Q: The target is a sugar ABC transporter ATPase from Paraburkholderia, with this sequence: MIYASSARSASSIANCLEGRLPRVHTSRDGNTTELSVGSRPDESYFVTLTPNGHGSVIRVTHGASASNDPPEEELRYAVARCTT

The starting binder is this nanobody: QVQLVESGGGMVQPGGSLRLSCAASGFTFSNDMDSWVRRAPGKGPEWVSDIRIRTGTTYYADSVKGRFTISRDNAKNTLYLQMNSLKPEDTALYYCVKVSPPRYTITHSWGQGTQVTVSS

All structures and binding changes here are computed predictions rather than experimental observations.

With each chain numbered sequentially, what happens on mutating the binder's Asp50 to Lys, in CDR2?

A: Predicted affinity falls sharply. Asp50 forms a salt bridge with the target's Arg81, and lysine would put a positive charge opposite another one. Repulsion is a likely cause, though the candidate has no reliably modelled binding position. The starting design stays.

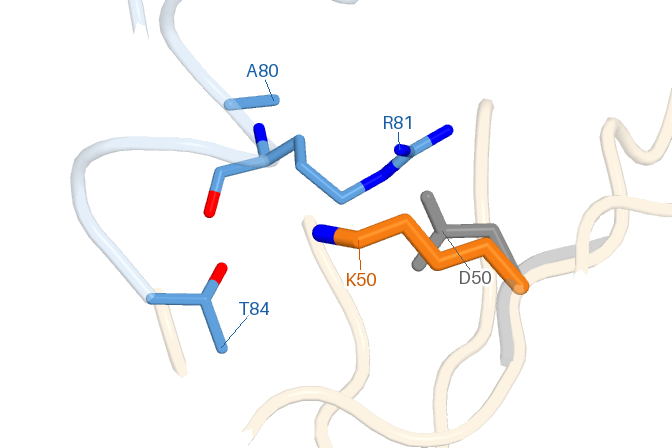
Asp50 to Lys, overlaid on the earlier pose, with the old side chain gray, the new one orange and the target's Ala80, Arg81 and Thr84 blue. Dashes in these pictures mark polar contacts in a single prediction; the text counts only contacts that most of the models share.

Q: What about Tyr59 to Arg, also in CDR2?

A: Computed binding goes down. Tyr59 only grazes the target's Arg81, and with arginine the complex becomes uncertain. Extra positive charge near Arg81 may be unwelcome, so tyrosine stays.

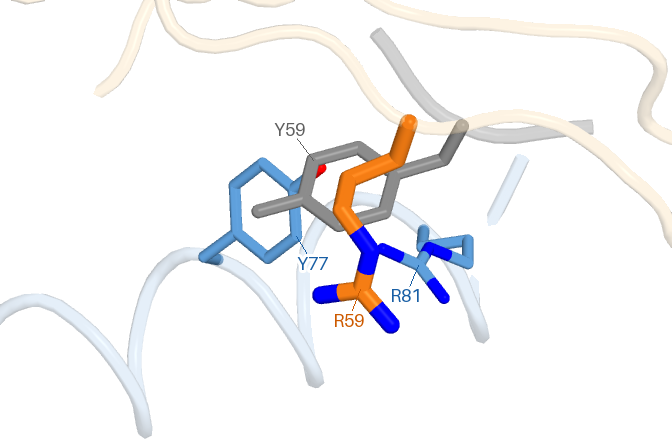
Tyr59 to Arg, with the target's Tyr77 and Arg81.

Q: How does Val99 to Ala, in CDR3, fare?

A: It is far inferior by the score. Val99 rests against the target's Ala80, and the alanine candidate cannot be placed with confidence. In the starting design, shortening this side chain may remove nonpolar support that the loop relies on.

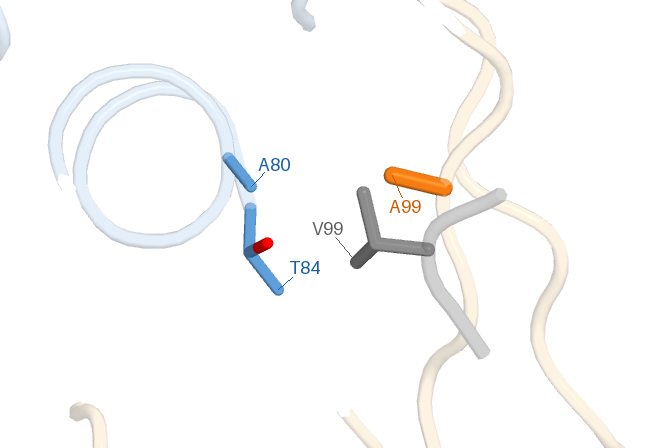
Val99 to Ala, overlaid on the earlier pose, beside the target's Ala80 and Thr84.

Q: And Arg54 to His, in CDR2?

A: This is computed to be strongly unfavorable. Arg54 makes a salt bridge with the target's Glu73. Histidine is shorter and mostly neutral, so it probably cannot replace that pairing, although there is no dependable structure to confirm this.

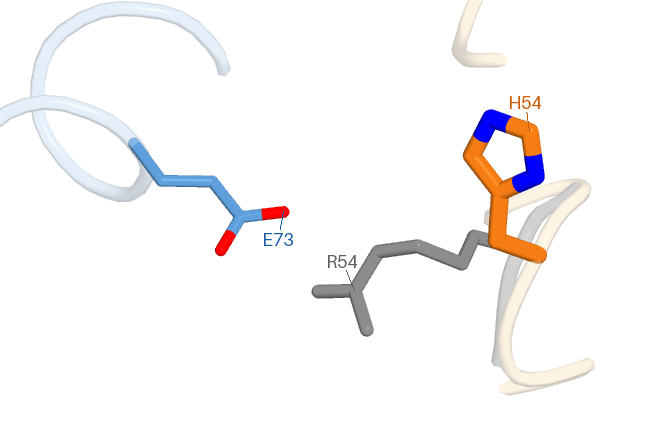
Arg54 to His, overlaid on the earlier pose, with the target's Glu73.

Q: What does Pro101 to Ile do in CDR3?

A: Predicted affinity rises. Proline hardly reaches the target's Arg76, whereas isoleucine lies against Arg76, Tyr77 and Ala80. Its branched hydrocarbon side chain seems to cover this helical surface more fully. The candidate becomes the best design so far.

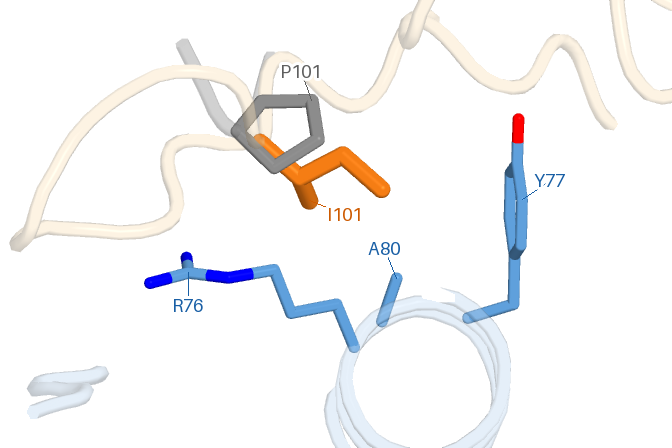
Pro101 to Ile, with the target's Arg76, Tyr77 and Ala80.

Q: On that design, what comes of combining Asn31 to Gly in CDR1, Arg54 to Tyr in CDR2 and Tyr104 to Leu in CDR3?

A: Computed binding goes down steeply, and none is kept. Position 31 loses a faint contact with the target's Tyr77. Position 54 gives up its salt bridge to the target's Glu73 and merely brushes Tyr77. Leu104 retains the backbone hydrogen bond with the target's Tyr3, but leans on Met1 instead of Tyr3. The lost salt bridge is a plausible cause, given the histidine result, but the mutations cannot be separated here.

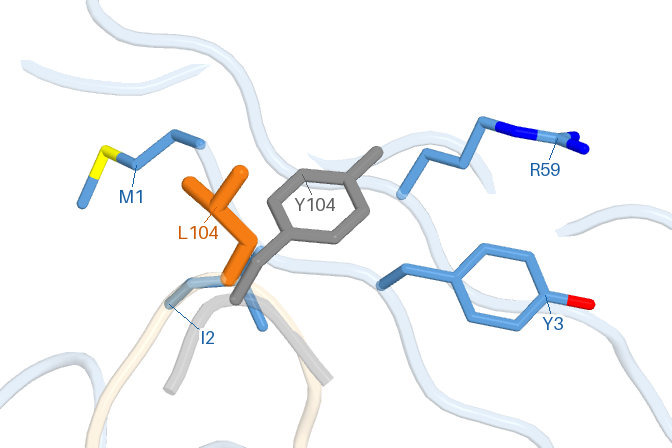
Tyr104 to Leu, with the target's Met1, Ile2, Tyr3 and Arg59.

Q: What about Thr58 to Ala, in CDR2?

A: It is superior by the score. Neither residue makes a lasting contact with the target, so the contacts do not explain the gain. Ala58 joins Ile101 in the best design so far.

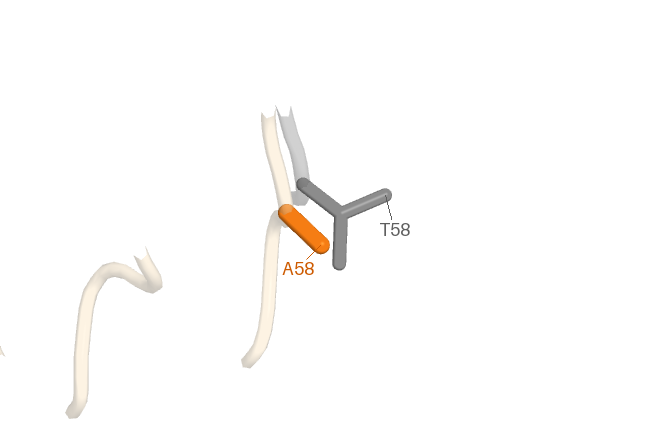
Thr58 to Ala, with no target residue close enough to draw.

Q: How does Arg52 to Trp, in the same loop, turn out?

A: Predicted affinity falls a long way, so arginine stays. Arg52 both pairs with the target's Glu74 and lies against Tyr77. Tryptophan keeps the Tyr77 contact but loses the salt bridge, and the binder's Tyr59 also comes away from the target's Arg81. An aromatic surface appears to be a poor substitute for the positive charge here.

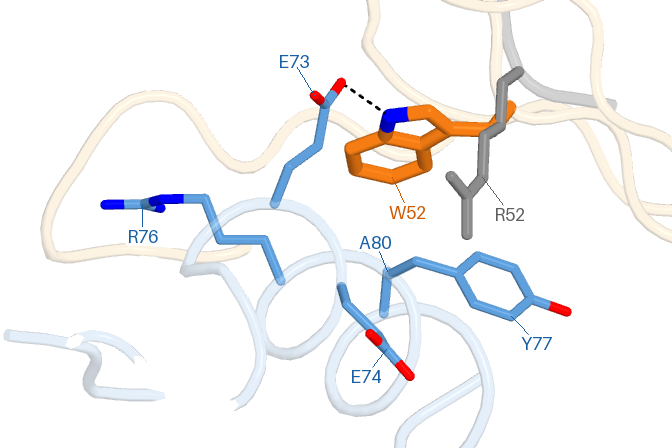
Arg52 to Trp, with target residues including Glu73, Glu74 and Tyr77.

Q: Suppose Asp50 to Leu comes together with Arg103 to Ser and Thr105 to Arg, both in CDR3?

A: The combination is computed to be highly unfavorable and is dropped. Beforehand, Asp50 pairs with the target's Arg81, Arg103 has a backbone hydrogen bond to the target's Arg76, and Thr105 lightly touches the target's Tyr3. The new contacts are too uncertain to describe. Removing the acid at position 50 is a reasonable suspect, but the other mutations may contribute.

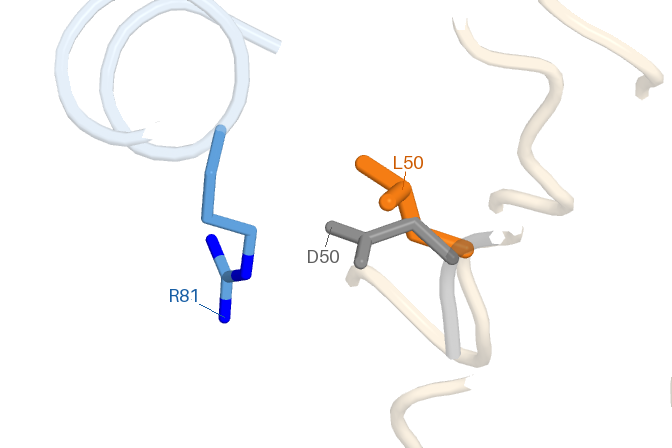
Asp50 to Leu, with the target's Arg81.

Q: What happens with Met33 to Glu, in CDR1?

A: Computed binding goes down, and methionine stays. Met33 spans the target's Tyr77, Ala80 and Arg81, while glutamate keeps only Tyr77 and makes no salt bridge with Arg81. The binder's Tyr59 and Val99 also lose their contacts with Arg81 and Ala80, respectively. Its Thr105, Ile106 and His108 gain contacts, evidently without compensating. Position 33 seems better suited to nonpolar packing than to a negative charge.

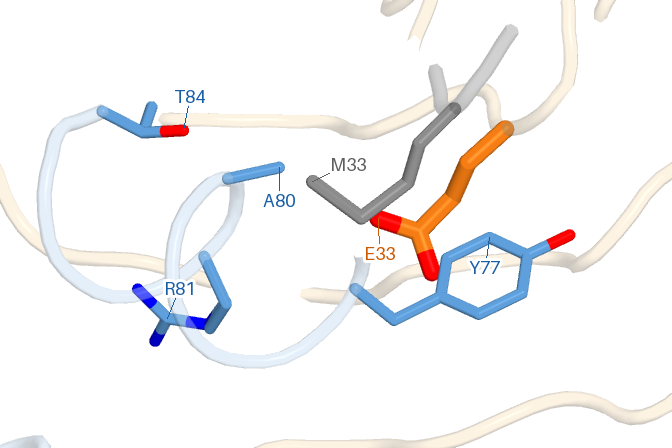
Met33 to Glu, with the target's Tyr77, Ala80, Arg81 and Thr84.

Q: And Ile101 to Pro, restoring the original residue?

A: That is inferior by the score. In the best design so far, Ile101 sits against the target's Arg76 and Tyr77 and has a backbone hydrogen bond to Arg76. Proline leaves just a glancing contact with Arg76. Nearby, the binder's Ile106 picks up the target's Ala4, while Tyr104 loses its packing against the target's Tyr3. The reversal supports keeping isoleucine.

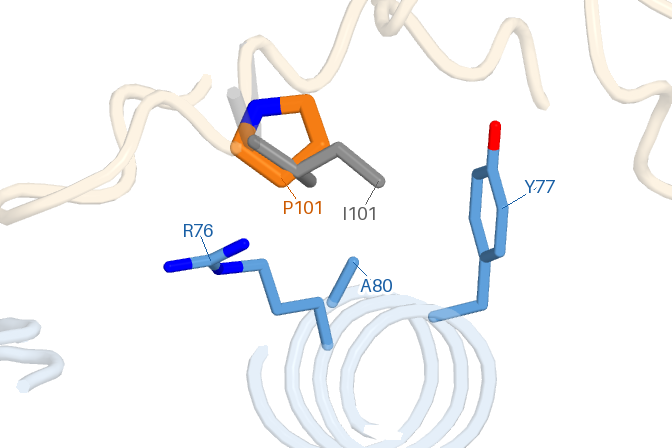
Ile101 to Pro, beside the target's Arg76, Tyr77 and Ala80.

Q: What does Asp32 to Leu do in CDR1?

A: Computed binding goes up. Aspartate only skims the target's Tyr77, whereas leucine settles against both Arg76 and Tyr77, probably suiting the aromatic ring and the hydrocarbon stretch of the arginine. The binder's Ile101 trades the target's Tyr77 for Ile2, Tyr59 leaves the target's Arg81, and Arg103 loses its backbone hydrogen bond to Arg76. Leu32 is carried forward with Ala58 and Ile101.

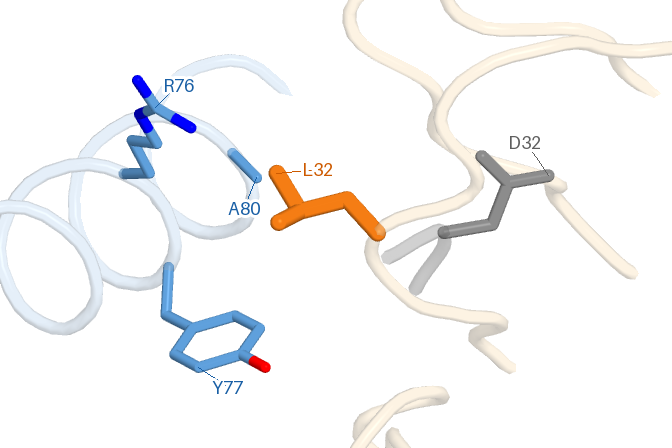
Asp32 to Leu, with the target's Arg76, Tyr77 and Ala80.

Q: How about Pro102 to Gly, in CDR3?

A: Predicted affinity is about the same. Neither residue steadily engages the target. The binder's Ile101 and Ile106 lose contact with the target's Ile2 and Ala80, respectively, at no clear cost. Proline is retained.

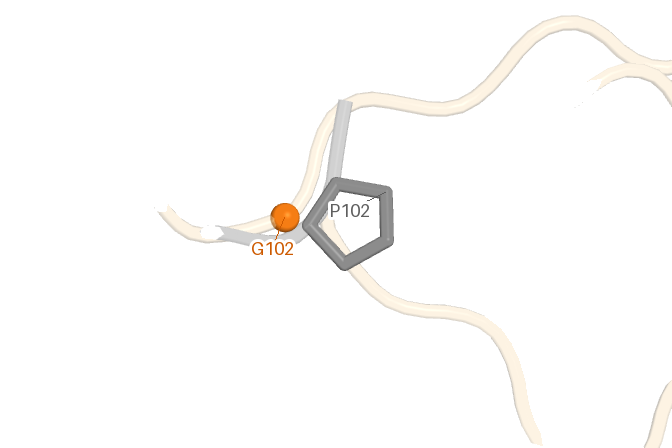
Pro102 to Gly, with no target residue near enough to show.

Q: And Phe29 to Ser, in CDR1?

A: Computed binding is essentially unchanged. Position 29 has no persistent target contact in either form, although the binder's Leu32 slips off the target's Arg76. The best design so far keeps phenylalanine.

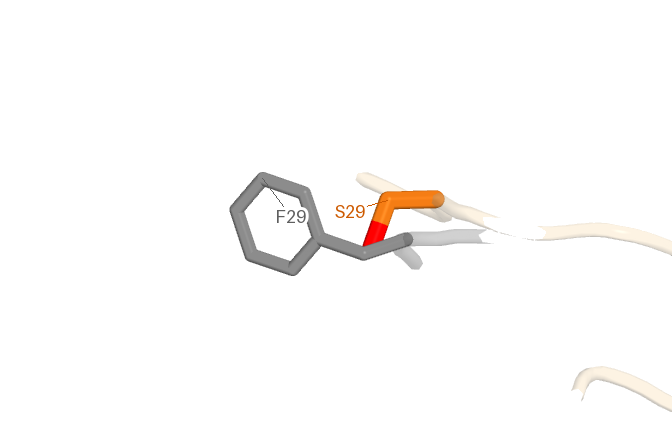
Phe29 to Ser, with no target residue within drawing distance.

Q: What follows from Val99 to Ala, Ser100 to Thr and Arg103 to Glu together in CDR3?

A: The set is computed to be favorable, and all three are carried forward. Ala99 only brushes the target's Ala80, where valine sat against it, and positions 100 and 103 have no stable target contact before or after. The binder's His108 now lies against Ala80 and hydrogen bonds to its backbone, while Met33 loses the target's Tyr77.

Val99 to Ala alone sharply lowers predicted affinity in the starting design, so its effect appears to depend on the surrounding sequence. His108 may make up for the smaller side chain, but no single mutation can take the credit.

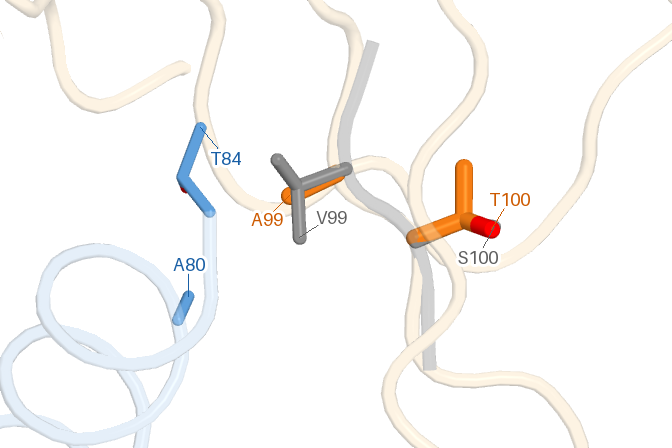
Val99 to Ala and Ser100 to Thr, with the target's Ala80 and Thr84.

Q: How does Ile106 to Trp, also in CDR3, fare?

A: It is far inferior by the score, and isoleucine stays. Ile106 nestles among the target's Ile2, Val79 and Ala80 and shares a backbone hydrogen bond with Tyr3. Tryptophan keeps all that and also reaches the target's Ala4 and Arg76. However, the binder's Thr105 comes off Tyr3, and His108 loses its hydrogen bond to Ala80. The bulky ring may displace its neighbors, costing more than its added contacts provide.

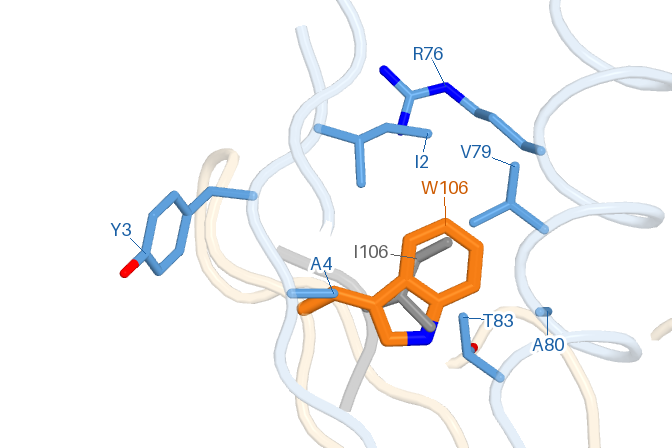
Ile106 to Trp, with target residues including Ile2, Tyr3, Ala4, Arg76, Val79 and Ala80.

Q: What about Asp50 to Gln, in CDR2?

A: Predicted affinity falls greatly, and aspartate stays. Glutamine can form hydrogen bonds but lacks the charge for a salt bridge with the target's Arg81, and no trustworthy complex emerges. Together with the lysine and leucine candidates, this suggests that the negative charge itself matters.

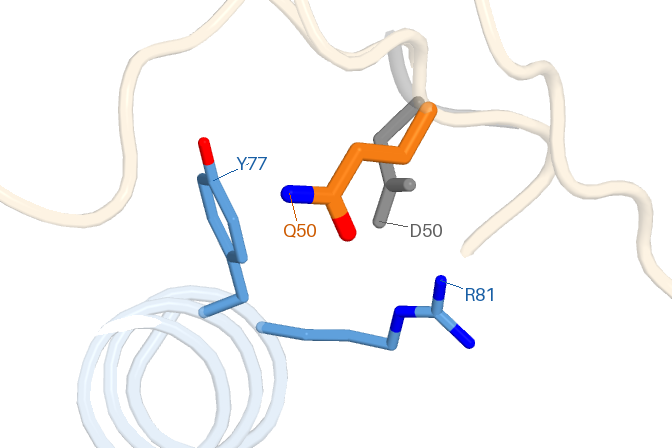
Asp50 to Gln, overlaid on the earlier pose, with the target's Tyr77 and Arg81.

Q: And Leu32 to Met, in CDR1?

A: The two are about level by the score, so leucine remains. Methionine keeps the contacts with the target's Arg76 and Tyr77 and adds Ala80, while the binder's Met33 regains Tyr77. Either nonpolar side chain seems adequate for this patch.

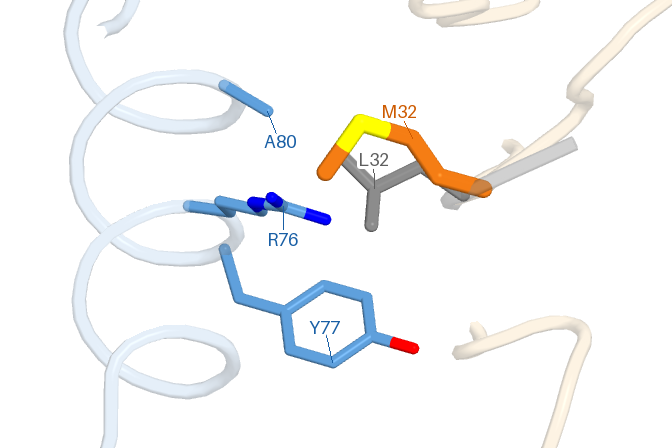
Leu32 to Met, with the target's Arg76, Tyr77 and Ala80.

Q: Which design is best overall?

A: It carries Asp32 to Leu, Thr58 to Ala, Val99 to Ala, Ser100 to Thr, Pro101 to Ile and Arg103 to Glu, and its predicted affinity is far above that of the start. Its complex is modelled with confidence, and its sequence is: QVQLVESGGGMVQPGGSLRLSCAASGFTFSNLMDSWVRRAPGKGPEWVSDIRIRTGTAYYADSVKGRFTISRDNAKNTLYLQMNSLKPEDTALYYCVKATIPEYTITHSWGQGTQVTVSS

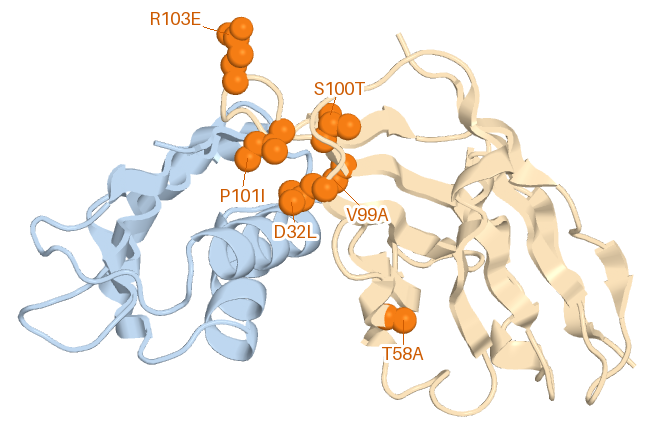
The whole final complex, with the target pale blue, the binder pale orange and the side chains that differ from the start as orange spheres.

Q: What does this target want from a binder?

A: The predictions favor complementary charges along its helical face: the binder's Asp50 opposite the target's Arg81, Arg52 opposite Glu74, and Arg54 opposite Glu73. They also favor medium-sized nonpolar side chains over the target's Arg76, Tyr77 and Ala80, namely leucine or methionine at binder position 32, methionine at 33 and isoleucine at 101.

In CDR3, the modelled backbones of Tyr104 and Ile106 pair with the target's strand at Tyr3, and His108 meets the target's Ala80, Thr83 and Thr84. The binder's Trp47 rests on the target's Arg81, and its Val97 and Trp110 on Thr84, though no candidate tests these residues or His108.

The predictions argue against removing any of those salt bridges, adding positive charge near the target's Arg81, or giving the binder glutamate at 33, proline at 101 or tryptophan at 106. They disfavor alanine at 99 alone in the starting design, yet accept it alongside the other retained mutations.